Q: The target is the bacterial ribonuclease VapC: MILLDTCALVFDALAPERLSAEALRAIEEGEENGSLACCDISLWEIAMLVAKGRLDPGTDALSFLKLVLASRVIRPLPITPEIAEISANDALFAHHDPADRIIAATALHHGGPLVTCDQALQTVKGLKIIW

The starting binder is an antibody Fv: VH: QVQLQQSGPRLVRPSQTLSLTCAISGDSVSNPRAIWSWIRQSPSRGLEWLGRTQYFGRWINDYAVSVKSRITVNPDTSRNQFTLQLNSVTPEDTALYYCARRRASIIPRYFDYWGQGTLVTVSS VL: QSALTQPASVSGSPGQSITISCTGTSSNIGRSDGVTWYQQHPDKAPKVLLYYVSKRASGVSSRFSGSKSGNTASLTISGLQAEDQADYHCSSLLGNGTIVFGGGTKLTVL

This is the structural model for those sequences.
């Protein structure tokens, strides 16, 4: 399973030239194998960016999110009790915002790599980063 | 290089339908990151966004509330163009009509390419 | 009536600074950073100056700057020049992907 963070979802949909070669290869391999996922909180983050006029998909957030998920067959994963507990661990995440904690905890829990351009997540123990 | 070339009648009678065409070169009407729009300009209202079409997995259309009951914007992939139909026109629809492109983007952008403009008069 | 309110006209002398306001509501300018300014000379289509509130489009002079506070966006032109005489339009991107424009401002340079 390959987890996409919020920035990877947005770049893949609207600015694929901003993806690294390794990130793009991981996304393409994950699509072919049916192994692409994201965390539910990324859906909310994208919706907020659209509402605030900080992201312009050309349409409303609901239409955009439906198409992003369908186009790459991306499965949104829920925040589970186990993921919530991992995300609260200050030894892993002392200086990360709530969304970053939850996304990284989701990747740790499922044992899959996280596709992200966020260098701050590289310091999270046990987290595999693709970029 | 993207170019937008407009065509259509310059005089329309009240109660009739205004039809304009915008032909695209240097891009595709089905480009999923392009938003194809109609904008008009009059002395009394300035610039007025009318509506748009975009292909994003399917065709998505949106229209300004002020004209929503009377407007249709249609893409034509075989001719690489899009059209404006505005029904039941009145003299208040007299304006300079533009087609324009905007891009879907990670940072909101602007209308980067405009047609040459078509001055449409609605008069008996 | 325009969704965004601009003054109908503004004037200034060469070398001065002027500011053009664009006032909307909490549902457009107040919540959206998709604010754009266009310059329009007679018989020409609008040309972008600023987008995303304050970013200058390619080739636009640093004399043009933008800001937003509350429900009001502002375009400032410093070091006013004769060629700045034009109409100026603001727009706001709404969360549903639609656009609203201001009524336009005619700038006269004496």
């Amino acid at each position: 399973m390959i987890l996409l963070d919020t920035c990877a979802l947005v770049f893949d949909a609207l600015a694929p030239e901003r993806l690294s070669a390794e990130a793009l290869r991981a996304i393409e391999e994950g699509e072919e194998n049916g192994s692409l996922a994201c965390c539910d909180i990324s859906l909310w983050e994208i919706a907020m960016l659209v509402a605030k006029g900080r992201l312009d998909p050309g349409t409303d957030a609901l239409s955009f999110l439906k198409l992003v998920l369908a186009s790459r067959v991306i499965r949104p994963l829920p925040i589970t009790p186990e993921i919530a507990e991992i995300s609260a661990n200050d030894a892993l995440f002392a200086h990360h915002d709530p969304a970053d904690r939850i996304i990284a905890a989701t990747a740790l829990h499922h044992g899959g790599p996280l596709v992200t351009c966020d260098q701050a997540l590289q310091t999270v123990k046990g987290l595999k980063i693709i970029w | 290089q993207v170019q937008l070339q407009q065509s259509g009648p310059r005089l329309v009678r009240p109660s009739q339908t205004l039809s304009l065409t915008c032909a695209i070169s240097g891009d595709s009407v089905s480009n999923p990151r392009a938003i194809w729009s109609w904008i008009r300009q009059s002395p009394s209202r300035g610039l007025e966004w009318l509506g748009r079409t975009q292909y994003f997995g399917r065709w998505i259309n949106d229209y300004a509330v002020s004209v929503k009951s009377r407007i249709t914007v249609n893409p034509d992939t075989s001719r690489n163009q899009f059209t404006l139909q505005l029904n039941s026109v009145t003299p208040e629809d007299t304006a300079l009509y533009y087609c324009a492109r905007r891009r879907a983007s990670i940072i909101p952008r602007y209308f980067d390419y405009w047609g040459q403009g078509t001055l449409v008069t609605v008069s008996s | 009536q325009s969704a965004l309110t601009q003054p109908a006209s503004v004037s200034g002398s060469p070398g001065q600074s002027i500011t053009i306001s664009c006032t909307g509501t909490s549902s457009n300018i107040g919540r959206s950073d998709g604010v754009t300014w266009y310059q329009q000379h007679p018989d020409k289509a609008p040309k972008v100056l600023l987008y995303y509130v304050s970013k200058r489009a390619s080739g636009v002079s640093s004399r043009f700057s933008g800001s937003k506070s509350g429900n009001t966006a502002s375009l400032t032109i410093s070091g006013l020049q004769a060629e700045d005489q034009a109409d100026y339009h603001c727009s706001s991107l709404l969360g549903n992907g639609t656009i609203v424009f201001g009524g336009g401002t005619k700038l006269t340079v004496l």

How does it sit?

A: Every structure and binding outcome here is computed, not measured. H: and L: mark the binder's heavy and light chains, each numbered sequentially; unprefixed residues are the target's.

The Fv grips the target loop from Gly53 to Thr59, with salt bridges from H:Arg102 to Asp56 and L:Asp33 to Arg54, plus several backbone hydrogen bonds. On neighboring helices, H:Phe56 rests against Phe64 and Leu67, H:Ile106 meets Phe11, and H:Arg33 pairs with Glu17.

Q: Which way does predicted affinity move with H:Gln54 to Met, H:Ile106 to Val, L:Arg31 to Asn and L:Ser32 to Asn?

A: Upward, so this mutant becomes the parent, the design to build on and compare against. The smaller H:Val106 keeps Phe11 and trades Ala15 for Val10. H:Met54 stays against Gly58 but gives up a hydrogen bond to the Pro57 backbone, and H:Ile60 leaves Thr59. Both asparagines only graze the target. Valine may fit the hydrophobic patch better, though no substitution is isolated.

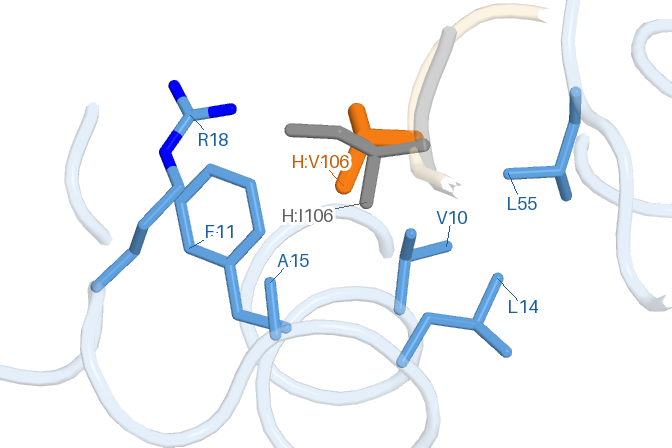
H:Ile106 to Val near Val10, Phe11 and Ala15, with the old side chain gray, the new orange and the target blue. Throughout, dashed lines are the polar contacts of just the one model drawn; the text goes by what most predictions agree on, which may be fewer bonds.

Q: Better, worse or tie for H:Arg52 to Lys, H:Ile60 to Thr, H:Ala104 to Tyr and H:Ser105 to Ala?

A: Worse, by prediction. H:Lys52 still bonds to the Gly58 backbone but loses Thr59, and H:Thr60 loses Leu67. H:Tyr104 adds Leu14 and Gly58, while the backbone bond to Asp56 passes from H:Ser105 to H:Val106, suggesting that CDR-H3 shifts.

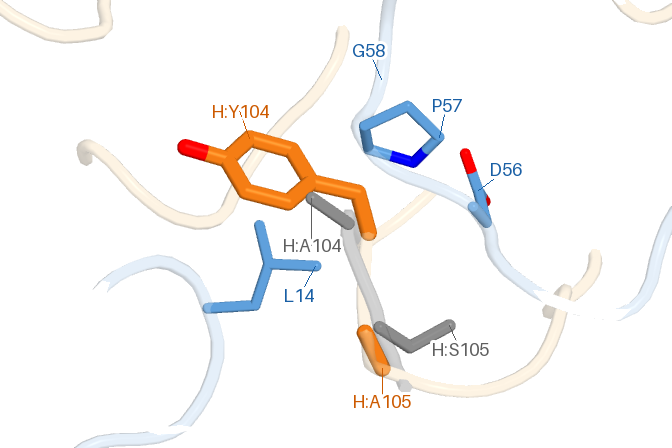
H:Ala104 to Tyr and H:Ser105 to Ala near Leu14, Asp56 and Pro57.

Q: Does binding get worse or better with H:Arg33 to His, H:Ala104 to Asn and L:Gly97 to His?

A: Worse, the prediction says. H:His33 touches Leu14 but lacks the Glu17 salt bridge. H:Asn104 gains a hydrogen bond to the Pro57 backbone, and L:His97 meets Thr59. These additions apparently fall short, but the contacts single out no cause.

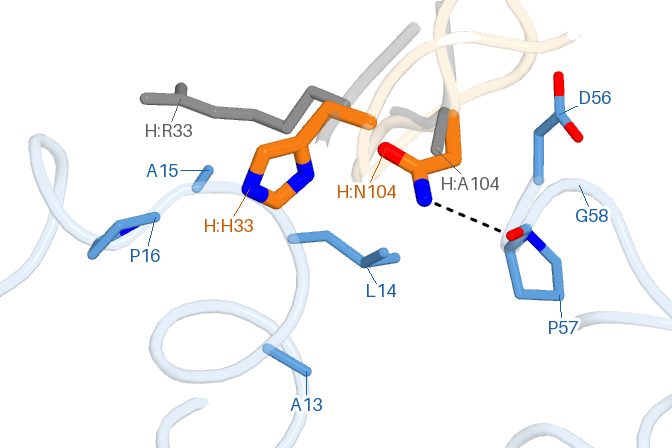
H:Ala104 to Asn and H:Arg33 to His near Leu14 and Pro57.

Q: Where does affinity go with H:Arg52 to Trp, H:Phe56 to His, H:Ile60 to Val and L:Gly97 to Pro?

A: Sharply downward, as modelled. H:Phe56 covers Phe64, Leu67 and Val68 in the parent, whereas the more polar histidine keeps only Leu67. H:Trp52 loses the hydrogen bond to Gly58, and H:Val60 hardly reaches Leu67. L:Pro97 gains Asp60, but the loosened CDR-H2 grip probably outweighs that.

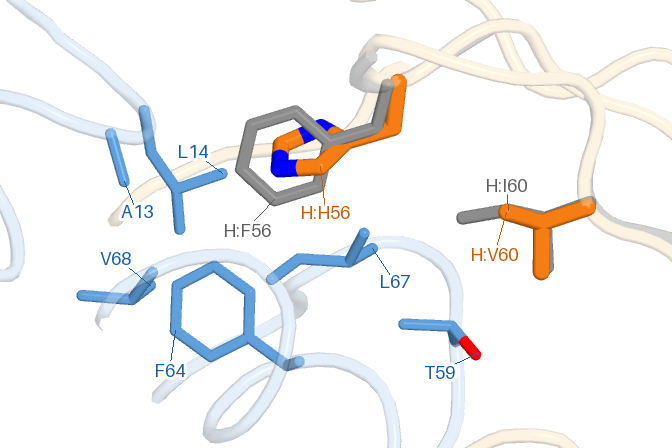
H:Phe56 to His and H:Ile60 to Val near Phe64, Leu67 and Val68.

Q: How would you tag H:Val106 to Ile with L:Asn32 to Ser: better, worse or tie?

A: Worse is the prediction. Both restore starting residues. H:Ile106 leaves Val10 for Ala15 and Arg18, while L:Ser32 remains peripheral. At least one of the two earlier substitutions therefore seems useful.

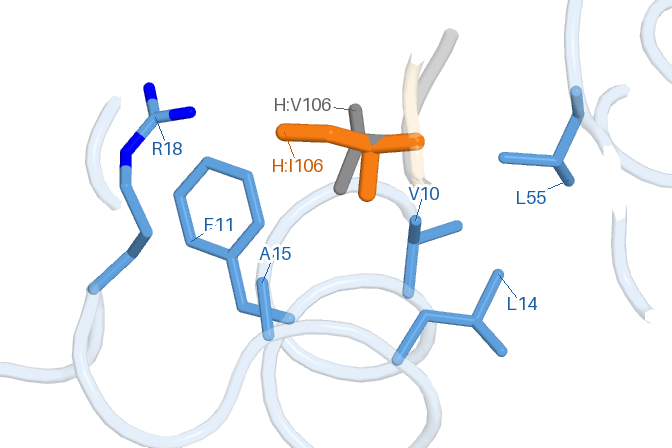
H:Val106 to Ile near Val10, Phe11, Ala15 and Arg18.

Q: Is binding worse or better with H:Arg33 to Thr, H:Ile60 to Thr, H:Ala104 to Phe and L:Asp33 to Leu?

A: Far worse, as computed. This mutant cannot be placed reliably, so its contacts are unknown. Removing the charges that pair with Glu17 and Arg54 may contribute, as may extra bulk beside Pro57.

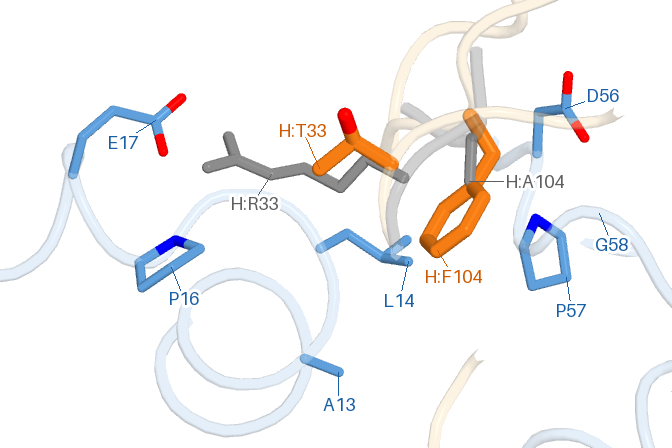
H:Ala104 to Phe and H:Arg33 to Thr, laid onto the parent's pose near Glu17 and Pro57.

Q: Which direction does affinity take with H:Val106 to Asp, L:Asp33 to Tyr and L:Gly34 to Ala?

A: It is predicted to stay about level, and the parent stands. H:Asp106 loses Val10 but forms a salt bridge with Arg18. L:Tyr33 replaces the Arg54 salt bridge with a hydrogen bond, and L:Ala34 adds packing against Gly53. Gains and losses may cancel.

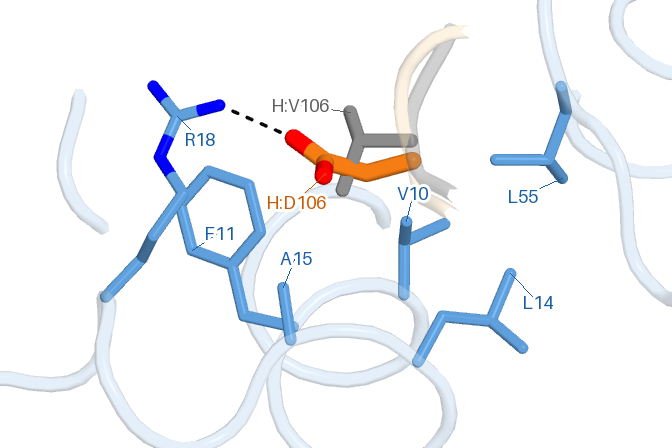
H:Val106 to Asp near Phe11, Ala15 and Arg18.

Q: Better, worse or tie for H:Gly57 to Leu and H:Ile60 to Leu?

A: Better, by prediction, and this becomes the parent. Where glycine makes no lasting contact, H:Leu57 lies against Leu67, Ala70 and Ser71. H:Leu60 keeps Leu67 and adds Thr59. Covering more of this largely nonpolar helix face plausibly helps, though the credit cannot be divided.

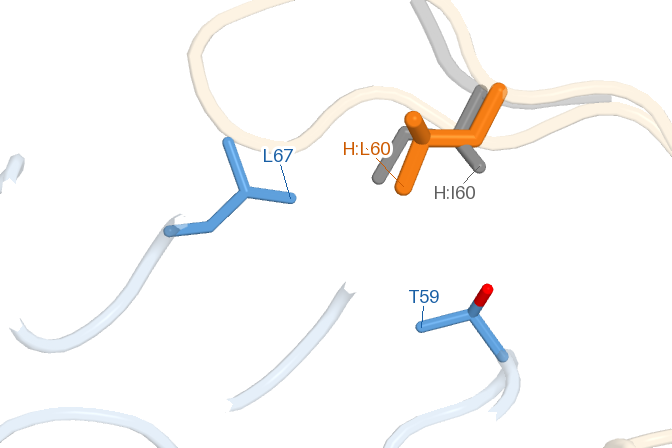
H:Ile60 to Leu near Thr59 and Leu67.

Q: Does binding worsen or improve with H:Ile35 to Val and L:Val35 to Ile?

A: Most likely neither, as modelled, so they are not kept. The shorter H:Val35 still reaches Gly58, and L:Ile35, like the valine before it, has no stable target contact.

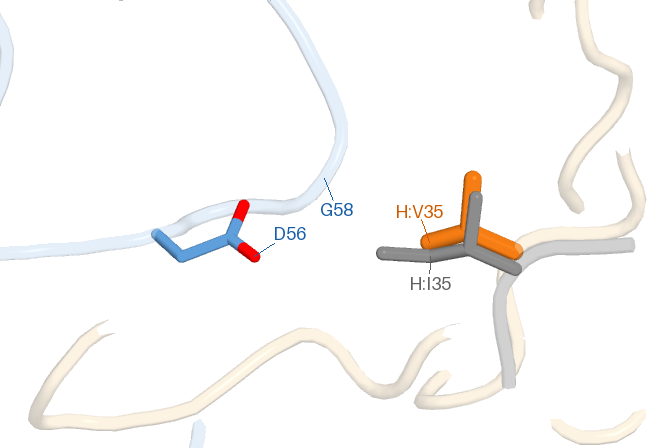
H:Ile35 to Val near Asp56 and Gly58.

Q: Which way does affinity move with H:Ser30 to Thr and L:Gly34 to Ala?

A: Essentially nowhere in the prediction, and the parent stays. H:Thr30 remains off the interface. L:Ala34 keeps the backbone bond to Gly53 and now also leans on that residue, with no evident benefit.

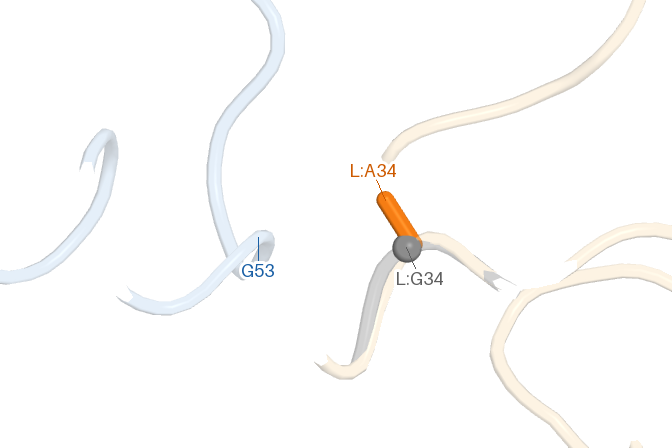
L:Gly34 to Ala beside Gly53.

Q: Which tag fits H:Arg58 to Gln, H:Tyr110 to Gly and L:Thr98 to Ser: better, worse or tie?

A: Better, as computed, making this the parent. H:Gln58 settles against Leu67, which arginine only brushes; a neutral side chain may suit that surface. The other two positions make no steady target contact before or after, but could act indirectly.

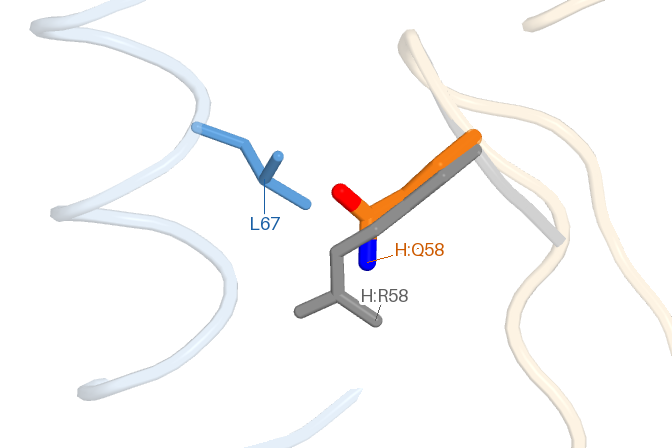
H:Arg58 to Gln beside Leu67.

Q: Is binding worse or better with H:Leu60 to Gly, H:Arg103 to Gly, H:Ile107 to Val and L:Asp33 to Glu?

A: It is expected to be worse. H:Gly60 has no side chain to cover Thr59 and Leu67. L:Glu33 keeps the charge yet loses the Arg54 salt bridge, perhaps because it is too long. H:Gly103 and H:Val107 remain marginal. Elsewhere, H:Phe56 loses Val68 and H:Arg33 its bridge to Glu17.

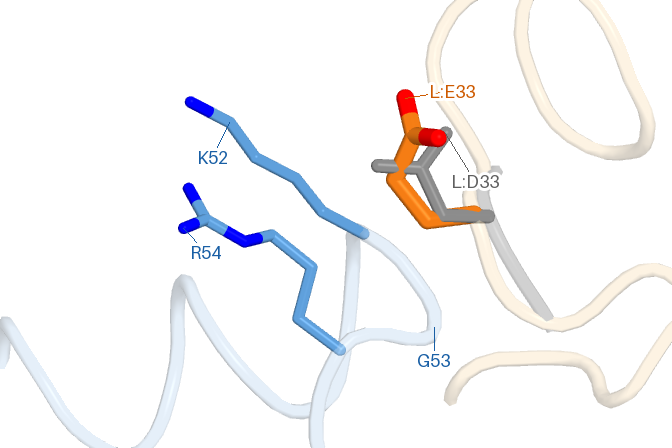
L:Asp33 to Glu near Lys52, Gly53 and Arg54.

Q: Where does affinity go with H:Arg33 to Thr and L:Asn31 to Glu?

A: Predicted affinity roughly stays put, and the parent is retained. H:Thr33 gives up the Glu17 salt bridge, the hydrogen bond to Leu14 and contact with Pro16, while L:Glu31 merely skims Lys52. The arginine seems less important than it looks, unless the glutamate compensates.

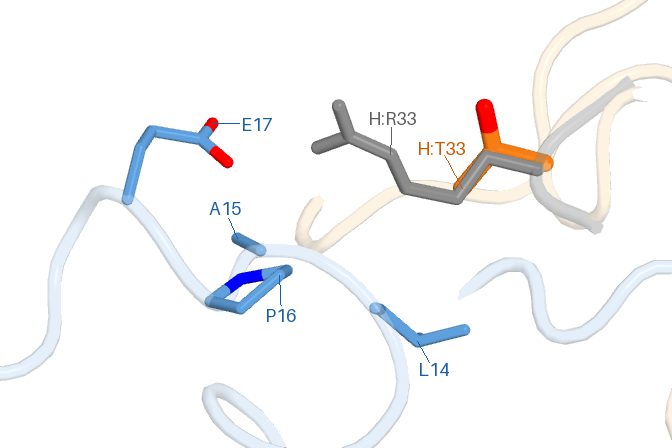
H:Arg33 to Thr near Leu14, Pro16 and Glu17.

Q: Better, worse or tie for H:Leu60 to Ile, L:Asp33 to Asn and L:Gly95 to Ser?

A: Worse, as modelled. Neutral L:Asn33 keeps the backbone bond to Lys52 but cannot form the Arg54 salt bridge, and H:Ile60 only grazes Thr59 and Leu67. Either loss could matter; the faint contacts of L:Ser95 match glycine's.

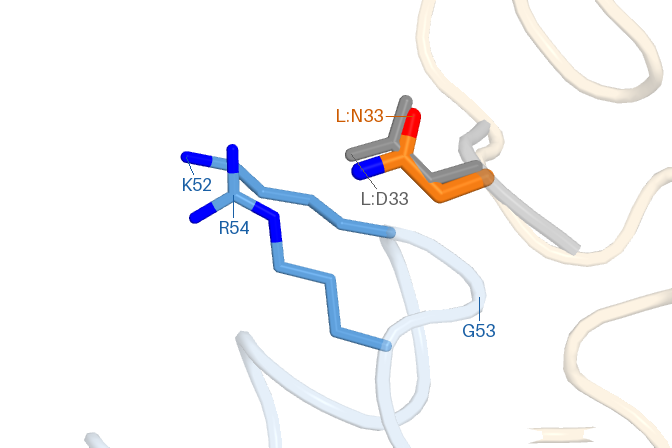
L:Asp33 to Asn near Lys52, Gly53 and Arg54.

Q: Does binding get worse or better with H:Leu57 to Thr, H:Arg102 to Lys and H:Val106 to Leu?

A: Most likely neither, by prediction, so the parent stands. H:Thr57 largely lets go of the helix, H:Lys102 preserves the Asp56 salt bridge, and H:Leu106 adds Ala15 and Arg18. One patch may gain what the other loses.

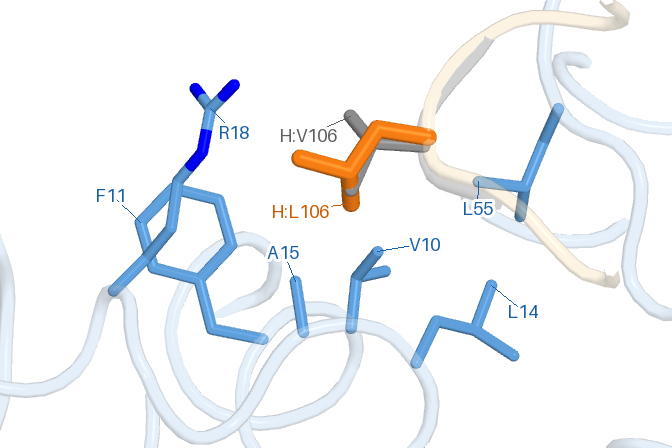
H:Val106 to Leu near Phe11, Ala15 and Arg18.

Q: Which design is best overall?

A: The current parent, predicted to bind far better than the start, with a confidently modelled interface. It carries H:Met54, H:Leu57, H:Gln58, H:Leu60, H:Val106, H:Gly110, L:Asn31, L:Asn32 and L:Ser98.

Its sequence is: VH: QVQLQQSGPRLVRPSQTLSLTCAISGDSVSNPRAIWSWIRQSPSRGLEWLGRTMYFLQWLNDYAVSVKSRITVNPDTSRNQFTLQLNSVTPEDTALYYCARRRASVIPRGFDYWGQGTLVTVSS VL: QSALTQPASVSGSPGQSITISCTGTSSNIGNNDGVTWYQQHPDKAPKVLLYYVSKRASGVSSRFSGSKSGNTASLTISGLQAEDQADYHCSSLLGNGSIVFGGGTKLTVL

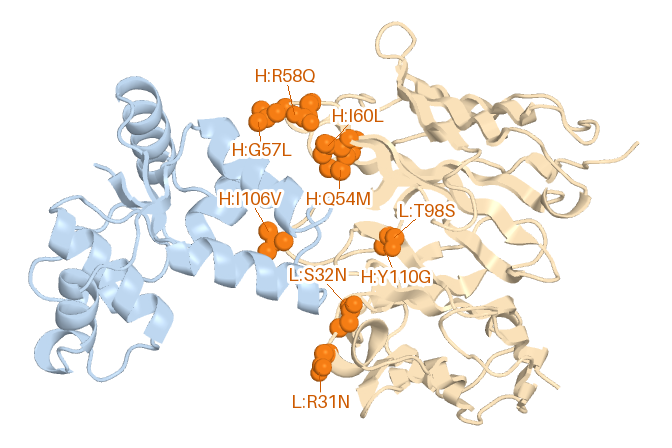
The final complex, target pale blue and binder pale orange, with side chains that differ from the start as orange spheres.

Q: What does this target want from a binder?

A: The predictions favor a polar grip on the central loop: a positive side chain at H:102 for Asp56, aspartate at L:33 for Arg54, and hydrogen bonds to the target backbone from H:Arg52, H:Ser105, L:Asp33 and L:Gly34, with H:Pro108 lying along the loop. Tyrosine at L:33, which still bonds to Arg54, appears tolerable in combination.

Beside that loop, they favor hydrophobic cover around Leu67 from H:Phe56, H:Leu57 and H:Leu60, with neutral H:Gln58 alongside. Valine at H:106 suits Phe11, although aspartate and leucine both appear in ties.

They disfavor mutants that strip cover from H:56 or H:60, lose the polar bond from L:33 to Arg54, or enlarge H:Ala104. Those changes always come with others, so each warning is an inference.